This site on the UPF0303 protein EBL_c07310, from Enterobacteriaceae, posed a problem of mixed chemistry. A binder had to cover the aromatic rings of the target's Trp76 and Tyr119 while accommodating polar loops, the acidic Glu99 and Glu106, and the basic Arg114.

Target sequence: MTPEQPTLEQQIALCDAQRQRTWLSHFDNHDAWALGNTLYQAAREAGYPMAIDITVNRVCLFSALLPGASGENIDWVRRKRNLVELLGISSWEAGLMLEQRQTTLEARYGVSCRDFAPYGGSYPLQLTGCGIIGTVTVSGAPQRDDHNLVVRTLWAAAGQPLSQWQPVPAR

Starting binder, a 69-residue minibinder: SEEEEDVALFRRLLPILEAFGEPSADDAIFLIKEYLRAQAGETRNPDNAPSAGVVMWAAEIALKRHAQQ

Computed backbone of the complex, before any changes:
């Protein structure tokens, strides 16, 4: 139990480093199916009652609910996705930034928390040469686990070695 | 505890903010409700909730805006 908890600034810098390592060289509908099934099996093995969404150019390419997930999880997916679409950073990083700046989504961006959610689980789908083309979003585990599941899966899809994977720390 | 004090405070603030009947209070109301649901174990994703500090900040903004009328 050390007082070595990283600062908010350090945690945000770690999120930026994750974004630099999670660019994909190719992403089509077959890739969305494969990524979605990888997420589904990981959530199933962990026992998460999870909703999963992969949306590209505002079109859903993959959607699934594990047993125990409900419309509440789908609504969380929508709100988390909306925030990533707005800011171009993960919904986890967005939450850290709001805490650091001691503000709200309404005060800073003029959007409602009814439609935007700054909690981990949504991540920009980044395509080399194009930029951000969509989002990968899950909801059903604790938000840190939602975030780390998505990012670890994209880390592997980007060809990054899993030996170098580091989850974001607890907040 | 500090958590119990925060819960008690937010329970008191909620009807006050609702009585404003103003769109500027809507996000604070929503955040308080999400915080209280998480503290009561009434959500599938209890840590998908704002921190007490964020909730307080939103409430302070709403109170200040109302007081300036």
């Amino acid at each position: 139990m050390t007082p070595e908890q990283p600062t908010l600034e350090q945690q945000i810098a770690l999120c930026d480093a994750q974004r630099q390592r999670t660019w994909l060289s190719h992403f089509d509908n077959h890739d969305a199916w494969a990524l979605g099934n990888t997420l589904y099996q990981a959530a199933r093995e962990a026992g998460y009652p999870m909703a999963i969404d992969i949306t590209v150019n505002r079109v859903c390419l993959f959607s699934a609910l594990l047993p125990g997930a409900s419309g509440e999880n789908i609504d969380w997916v929508r709100r988390k996705r909306n925030l990533v679409e707005l800011l171009g950073i993960s919904s986890w990083e967005a939450g850290l930034m709001l805490e650091q700046r001691q503000t709200t989504l309404e005060a800073r961006y003029g959007v409602s928390c009814r439609d935007f959610a700054p909690y981990g689980g949504s991540y920009p789908l980044q395509l080399t040469g194009c930029g951000i083309i969509g989002t990968v979003t899950v909801s059903g585990a604790p938000q840190r686990d939602d975030h780390n599941l998505v990012v670890r899966t994209l880390w592997a899809a980007a060809g990054q070695p899993l030996s170098q994977w580091q989850p974001v720390p607890a907040r | 505890s500090e958590e119990e004090e925060d819960v008690a405070l937010f329970r008191r603030l909620l009807p006050i903010l609702e009585a404003f009947g103003e769109p500027s209070a809507d996000d604070a109301i929503f955040l308080i409700k999400e915080y209280l649901r998480a503290q009561a174990g009434e959500t599938r994703n209890p840590d998908n909730a704002p921190s007490a500090g964020v909730v307080m900040w939103a409430a302070e903004i709403a109170l200040k805006r109302h007081a300036q009328q």

All structures and binding effects here were computed rather than measured, and may be mistaken. Each variant was built from, and compared with, the best design so far, called the reference.

## Variant 1: Trp57

The predicted effect of arginine in place of Trp57 was favorable. The starting binder had no reliable placement on the target, whereas this variant settled with Arg57, in helix 3, grazing the target's Gln102 and Thr104. A flexible, charged side chain may have suited that polar loop better than a bulky ring, though such light contact explained little. Arg57 was kept.

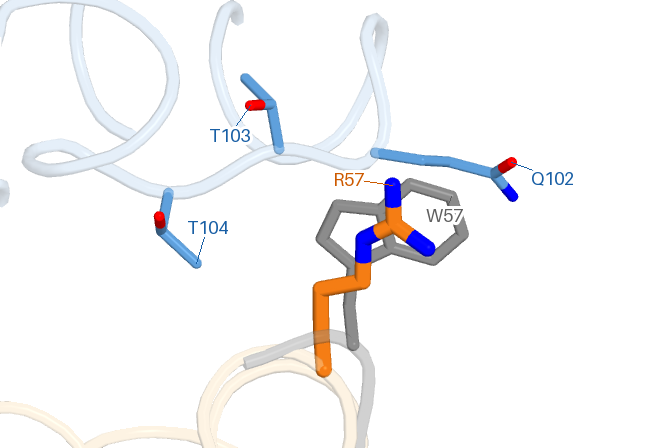
Arginine (orange) in place of Trp57 (gray), with target Gln102, Thr103 and Thr104 (blue). Dashes in these pictures mark polar contacts in a single prediction; some don't hold up in repeat predictions, and the text doesn't count them.

## Variant 2: Asp27

Arginine in place of Asp27 severely compromised predicted affinity. From helix 2, the aspartate had nestled against the target's Ser112 and Cys113, hydrogen bonding to the serine and to the cysteine's backbone. Arginine cannot accept those bonds, which may be why no dependable binding mode remained.

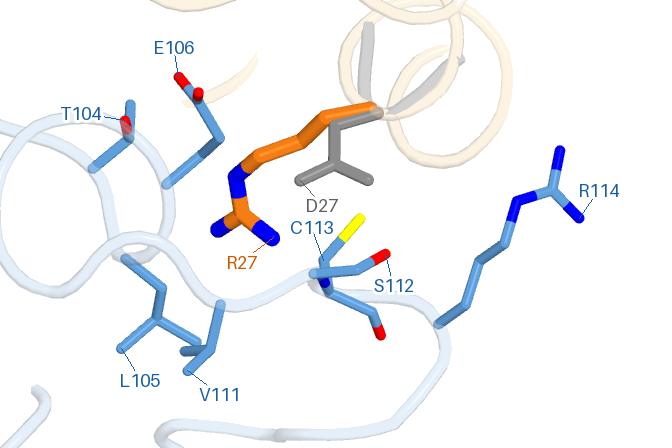
Arginine in place of Asp27, overlaid on the earlier pose, with target Ser112, Cys113 and Arg114.

## Variant 3: Asn48

The binder bearing serine in place of Asn48 was predicted to underperform the reference by a wide margin. This loop asparagine had rested on the target's Trp76. Serine was perhaps too short to cover the ring, and the binder's placement became uncertain.

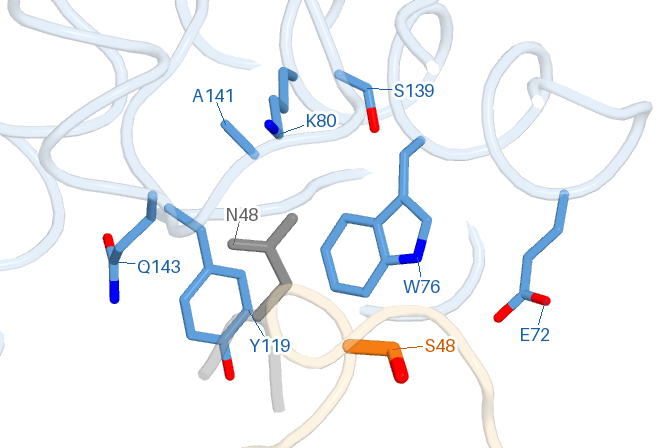
Serine in place of Asn48, with target Trp76 and Tyr119.

## Variant 4: Asp27

Glutamate in place of Asp27 left the modelled complex about as stable as before. The longer acid traded the target's Ser112 and Cys113 for hydrogen bonds to Thr104 and the backbone of Leu105 and Glu106, at the price of nearing Glu106's negative charge. One set of bonds apparently replaced another, and aspartate stayed.

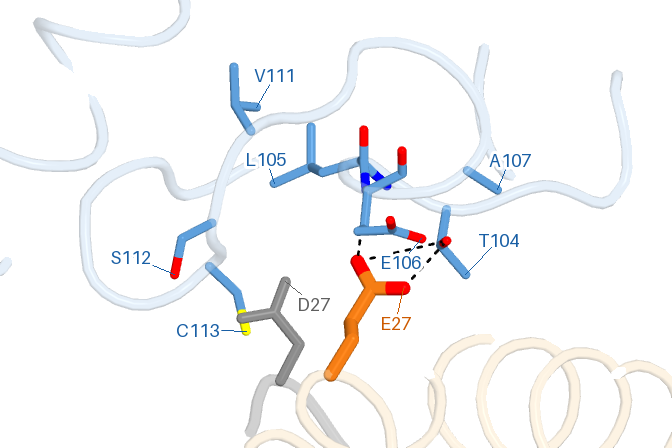
Glutamate in place of Asp27, with target Thr104, Glu106 and Ser112.

## Variant 5: Phe30, Ala49 and Arg65

The sequence containing isoleucine in place of Phe30, threonine in place of Ala49 and alanine in place of Arg65 was predicted to bind more loosely, and had no trustworthy pose. Phe30, in helix 2, had lain against the target's Cys113 and Arg114, while Ala49 in the loop had brushed Tyr119. Arg65, in helix 3, had formed a salt bridge with the target's Glu106. Losing that bridge was a plausible cost, but no substitution was tested alone.

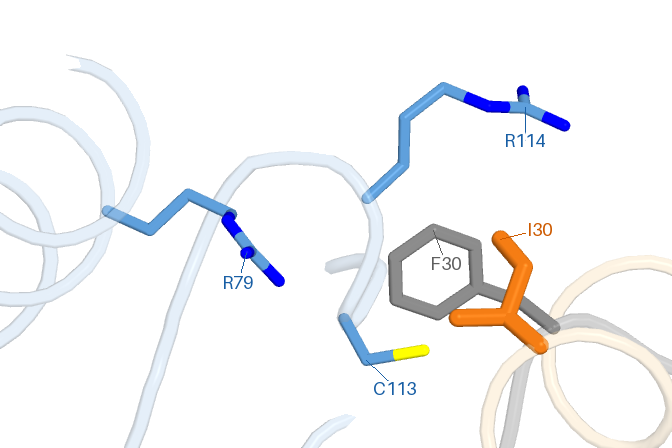
Isoleucine in place of Phe30, with target Cys113 and Arg114.

## Variant 6: Asn45

With glutamate in place of Asn45, the binder was expected to hold the target more tightly. The loop asparagine had only skimmed the target's Gly140 and Ala141. Glutamate reached Trp76 and hydrogen bonded to Ser139 and the Gly140 backbone, seemingly outweighing repulsion from the target's nearby Asp146. This variant became the reference.

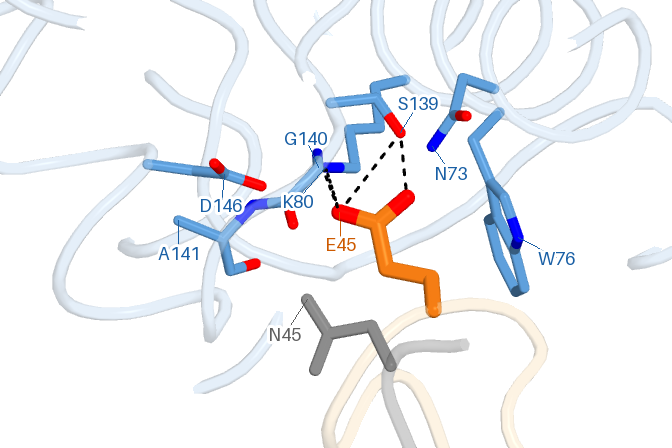
Glutamate in place of Asn45, with target Trp76, Ser139, Gly140 and Asp146.

## Variant 7: Asn48

The computed effect of glutamine in place of Asn48 was detrimental. Glutamine preserved the packing against the target's Trp76 and Tyr119, adding contact with Gln143 and a hydrogen bond to Lys80. However, binder Ser51 lost its hydrogen bond to target Glu99, suggesting that the extra length disturbed the loop's seating.

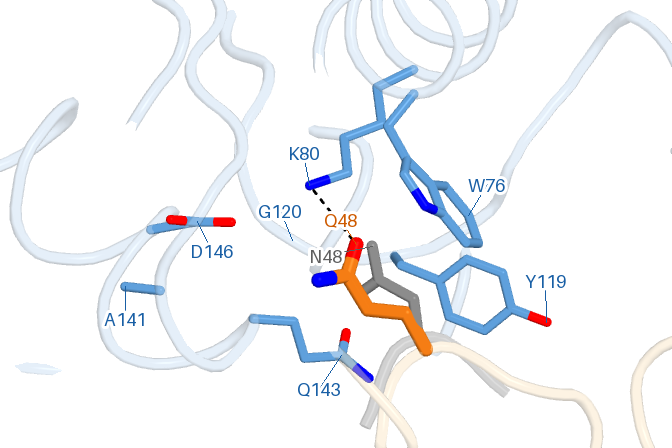
Glutamine in place of Asn48, with target Trp76, Lys80 and Tyr119.

## Variant 8: Pro46

Leucine in place of Pro46 boosted predicted affinity. Proline had made no lasting contact from this loop position, whereas leucine lay across the target's Gly140 and Ala141, whose small size leaves room for a hydrophobic side chain. Binder Glu45 gave up its hydrogen bonds but also escaped target Asp146. Leu46 was carried forward.

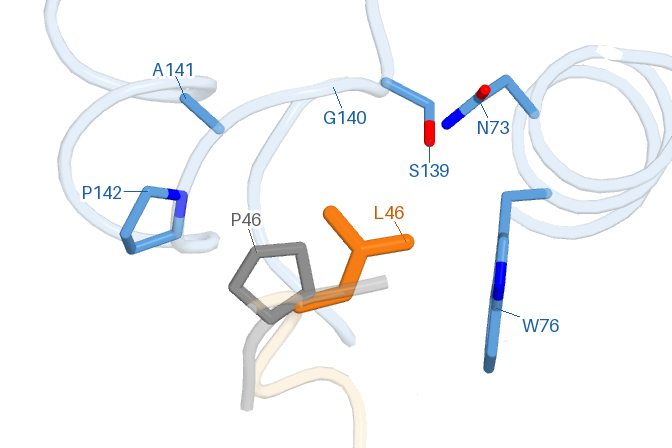
Leucine in place of Pro46, with target Gly140 and Ala141.

## Variant 9: Asn48

The binder bearing glycine in place of Asn48 fell far short of the reference in predicted binding. Packing against the target's Trp76 and Tyr119 dwindled to a faint touch. Binder Asp47 shifted from target Pro142 to Trp76, and binder Leu46 left target Gly140, as though the loop had lost its brace.

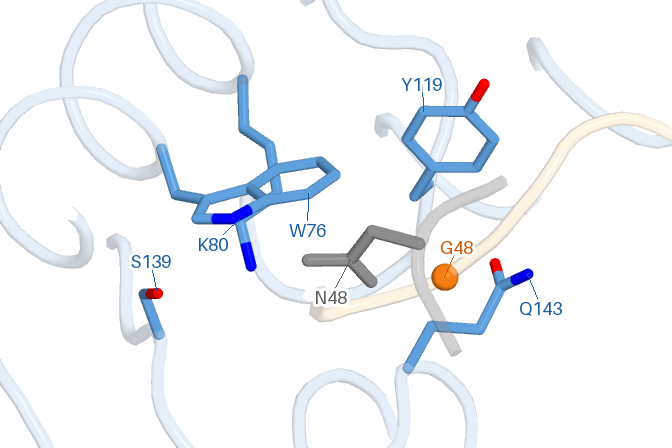
Glycine in place of Asn48, with target Trp76 and Tyr119.

## Variant 10: Val54

Alanine in place of Val54 greatly destabilized the modelled complex. The helix 3 valine had only lightly met the target's Glu99, Thr103 and Thr104, yet when alanine lost these contacts the whole binder shifted. Hydrogen bonds from binder Asp47 to target Gln143 and binder Ser51 to target Glu99 broke. Valine probably served as a spacer.

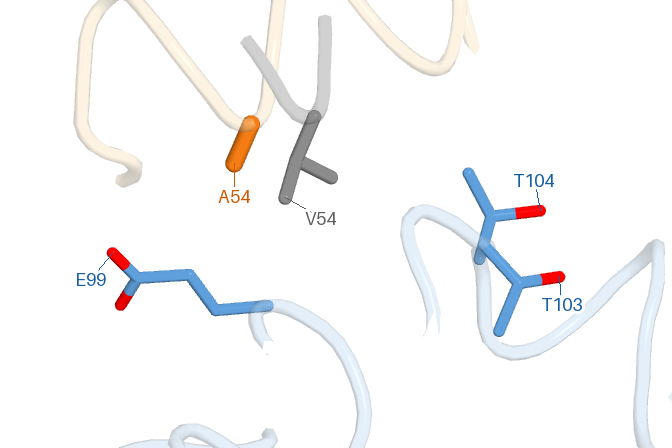
Alanine in place of Val54, with target Glu99, Thr103 and Thr104.

## Variant 11: Asp47, Asn48 and Gly53

The sequence containing isoleucine in place of both Asp47 and Asn48, and tyrosine in place of Gly53, was predicted to bind much more loosely. No credible pose survived. Asp47 had lain on the target's Pro142 and hydrogen bonded to Gln143, Asn48 had covered Trp76 and Tyr119, and Gly53 in helix 3 had grazed Gln102. Lost polar bonds or added bulk could each have been responsible.

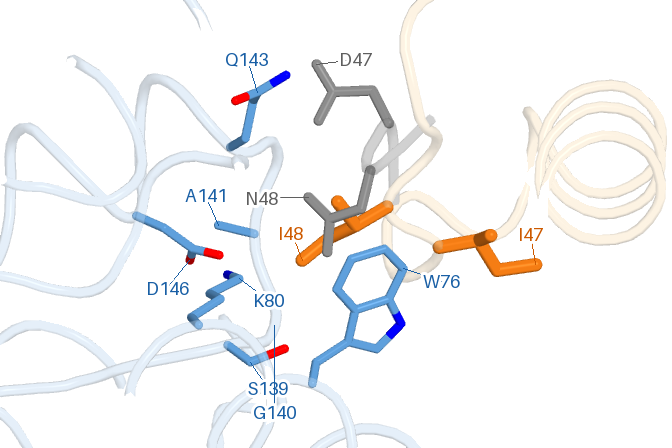
Isoleucine in place of Asp47 and Asn48, with target Trp76 and Gln143.

## Variant 12: Asn48

With histidine in place of Asn48, the binder was expected to hold the target far more weakly. Like glutamine, histidine retained the target's Trp76 and Tyr119 and reached Gln143 and Lys80. But binder Leu46 came off target Gly140, and binder Glu34 lost a salt bridge with target Arg79. A larger residue again seemed to gain locally at its surroundings' expense.

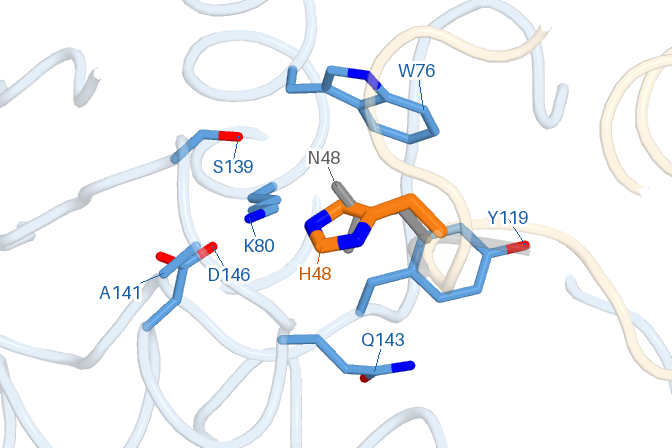
Histidine in place of Asn48, with target Trp76, Lys80 and Tyr119.

## Variant 13: Leu46

The predicted effect of valine in place of Leu46 was strongly detrimental. Valine, apparently too short, made no sustained contact with the target's Gly140 and Ala141. Binder Glu45 formed hydrogen bonds to the target's Asn73, Ser139 and Gly140, but these did not compensate.

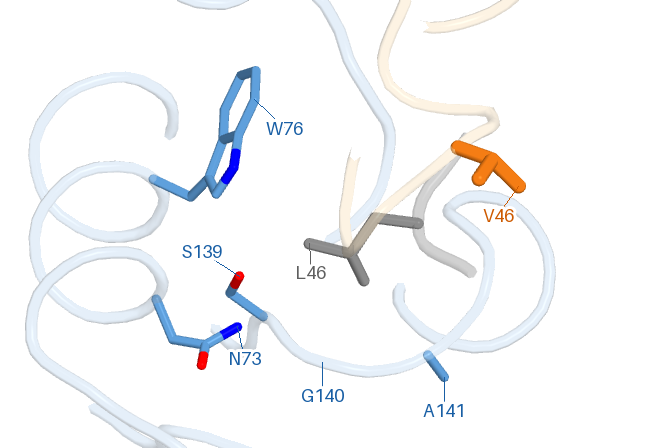
Valine in place of Leu46, with target Gly140 and Ala141.

## Variant 14: Ser24, Phe30 and Ala49

Threonine in place of Ser24, isoleucine in place of Phe30 and valine in place of Ala49 together boosted predicted affinity. Position 24, in helix 2, stayed clear of the target, Ile30 took over phenylalanine's packing against the target's Cys113 and Arg114, and Val49 still only brushed Tyr119. The gain may have been indirect, since binder Asp26 formed a salt bridge with target Arg114 and binder Asp47 settled against target Gln143, although the bridge from binder Glu34 to target Arg79 disappeared. All three substitutions were kept, with none individually credited.

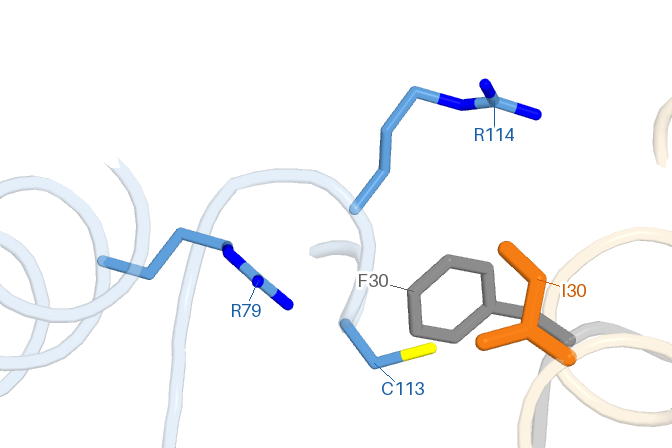
Isoleucine in place of Phe30, with target Cys113 and Arg114.

## Variant 15: Asn48

The binder bearing glycine in place of Asn48, now on the updated reference, was predicted to underperform badly. Contact with the target's Trp76 and Tyr119 faded again. Binder Asp47 abandoned the target's Pro142 and Gln143 for Trp76, Lys80 and Ser139, consistent with asparagine holding the loop in register.

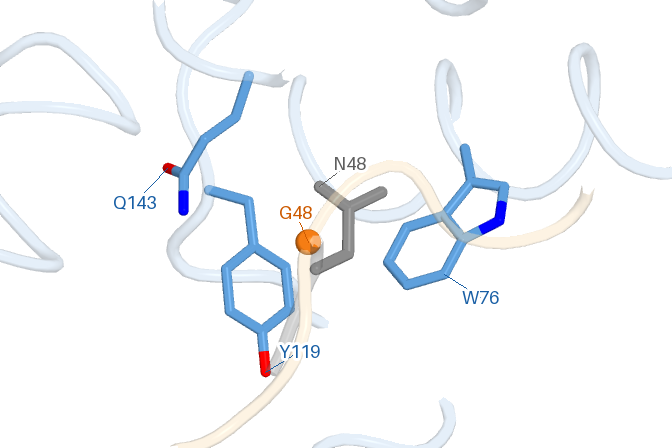
Glycine in place of Asn48, with target Trp76, Tyr119 and Gln143.

## Variant 16: Glu34

Glutamine in place of Glu34 greatly destabilized the modelled complex. The helix 2 glutamate had skimmed the target's Trp76 and Tyr119, and glutamine skimmed Arg79 and Tyr119. These marginal contacts did not explain the loss, though the negative charge may have mattered near target Arg79.

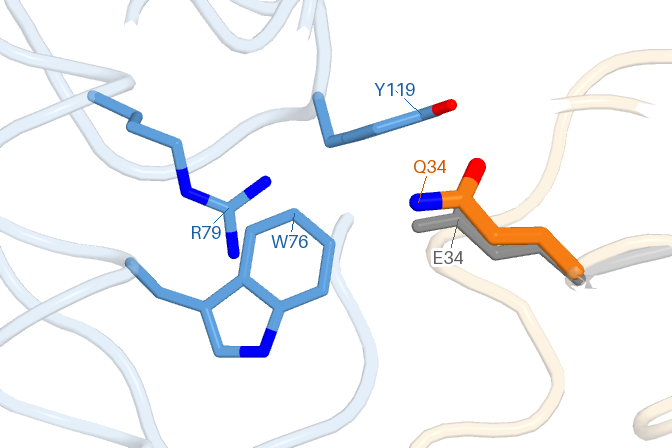
Glutamine in place of Glu34, with target Trp76, Arg79 and Tyr119.

## What the predictions favored

Variant 14 was the best overall, with a confidently modelled interface and far better predicted binding than the start. It carried Thr24, Ile30, Glu45, Leu46, Val49 and Arg57.

Final sequence: SEEEEDVALFRRLLPILEAFGEPTADDAIILIKEYLRAQAGETRELDNVPSAGVVMRAAEIALKRHAQQ

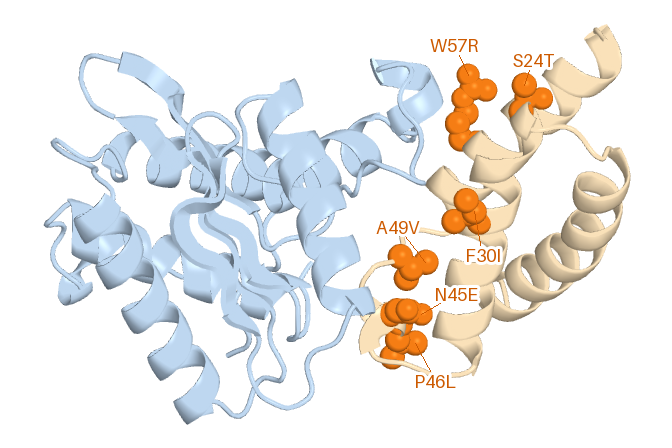
The final complex, with the target pale blue, the binder pale orange and substituted side chains as orange spheres.

In the binder's loop, the predictions favored asparagine at 48 against the target's Trp76 and Tyr119, over both smaller and larger residues. Around it, binder Asp47 engaged target Pro142 and Gln143, Pro50 rested on target Tyr119, and Ser51 hydrogen bonded to target Glu99. Leucine was preferred at 46, and glutamate at 45.

In helix 2, they favored an acid at 27 to accept hydrogen bonds, with hydrophobic residues at 30 and 31 against target Cys113. Salt bridges joined binder Asp26 to target Arg114 and binder Arg65 to target Glu106. In helix 3, valine at 54 packed against target Glu99, and arginine was preferred to tryptophan at 57.

The changes to avoid were arginine at 27, neutralizing Glu34, shortening Leu46 or Val54, and replacing Asn48, even with a residue that made more contacts of its own.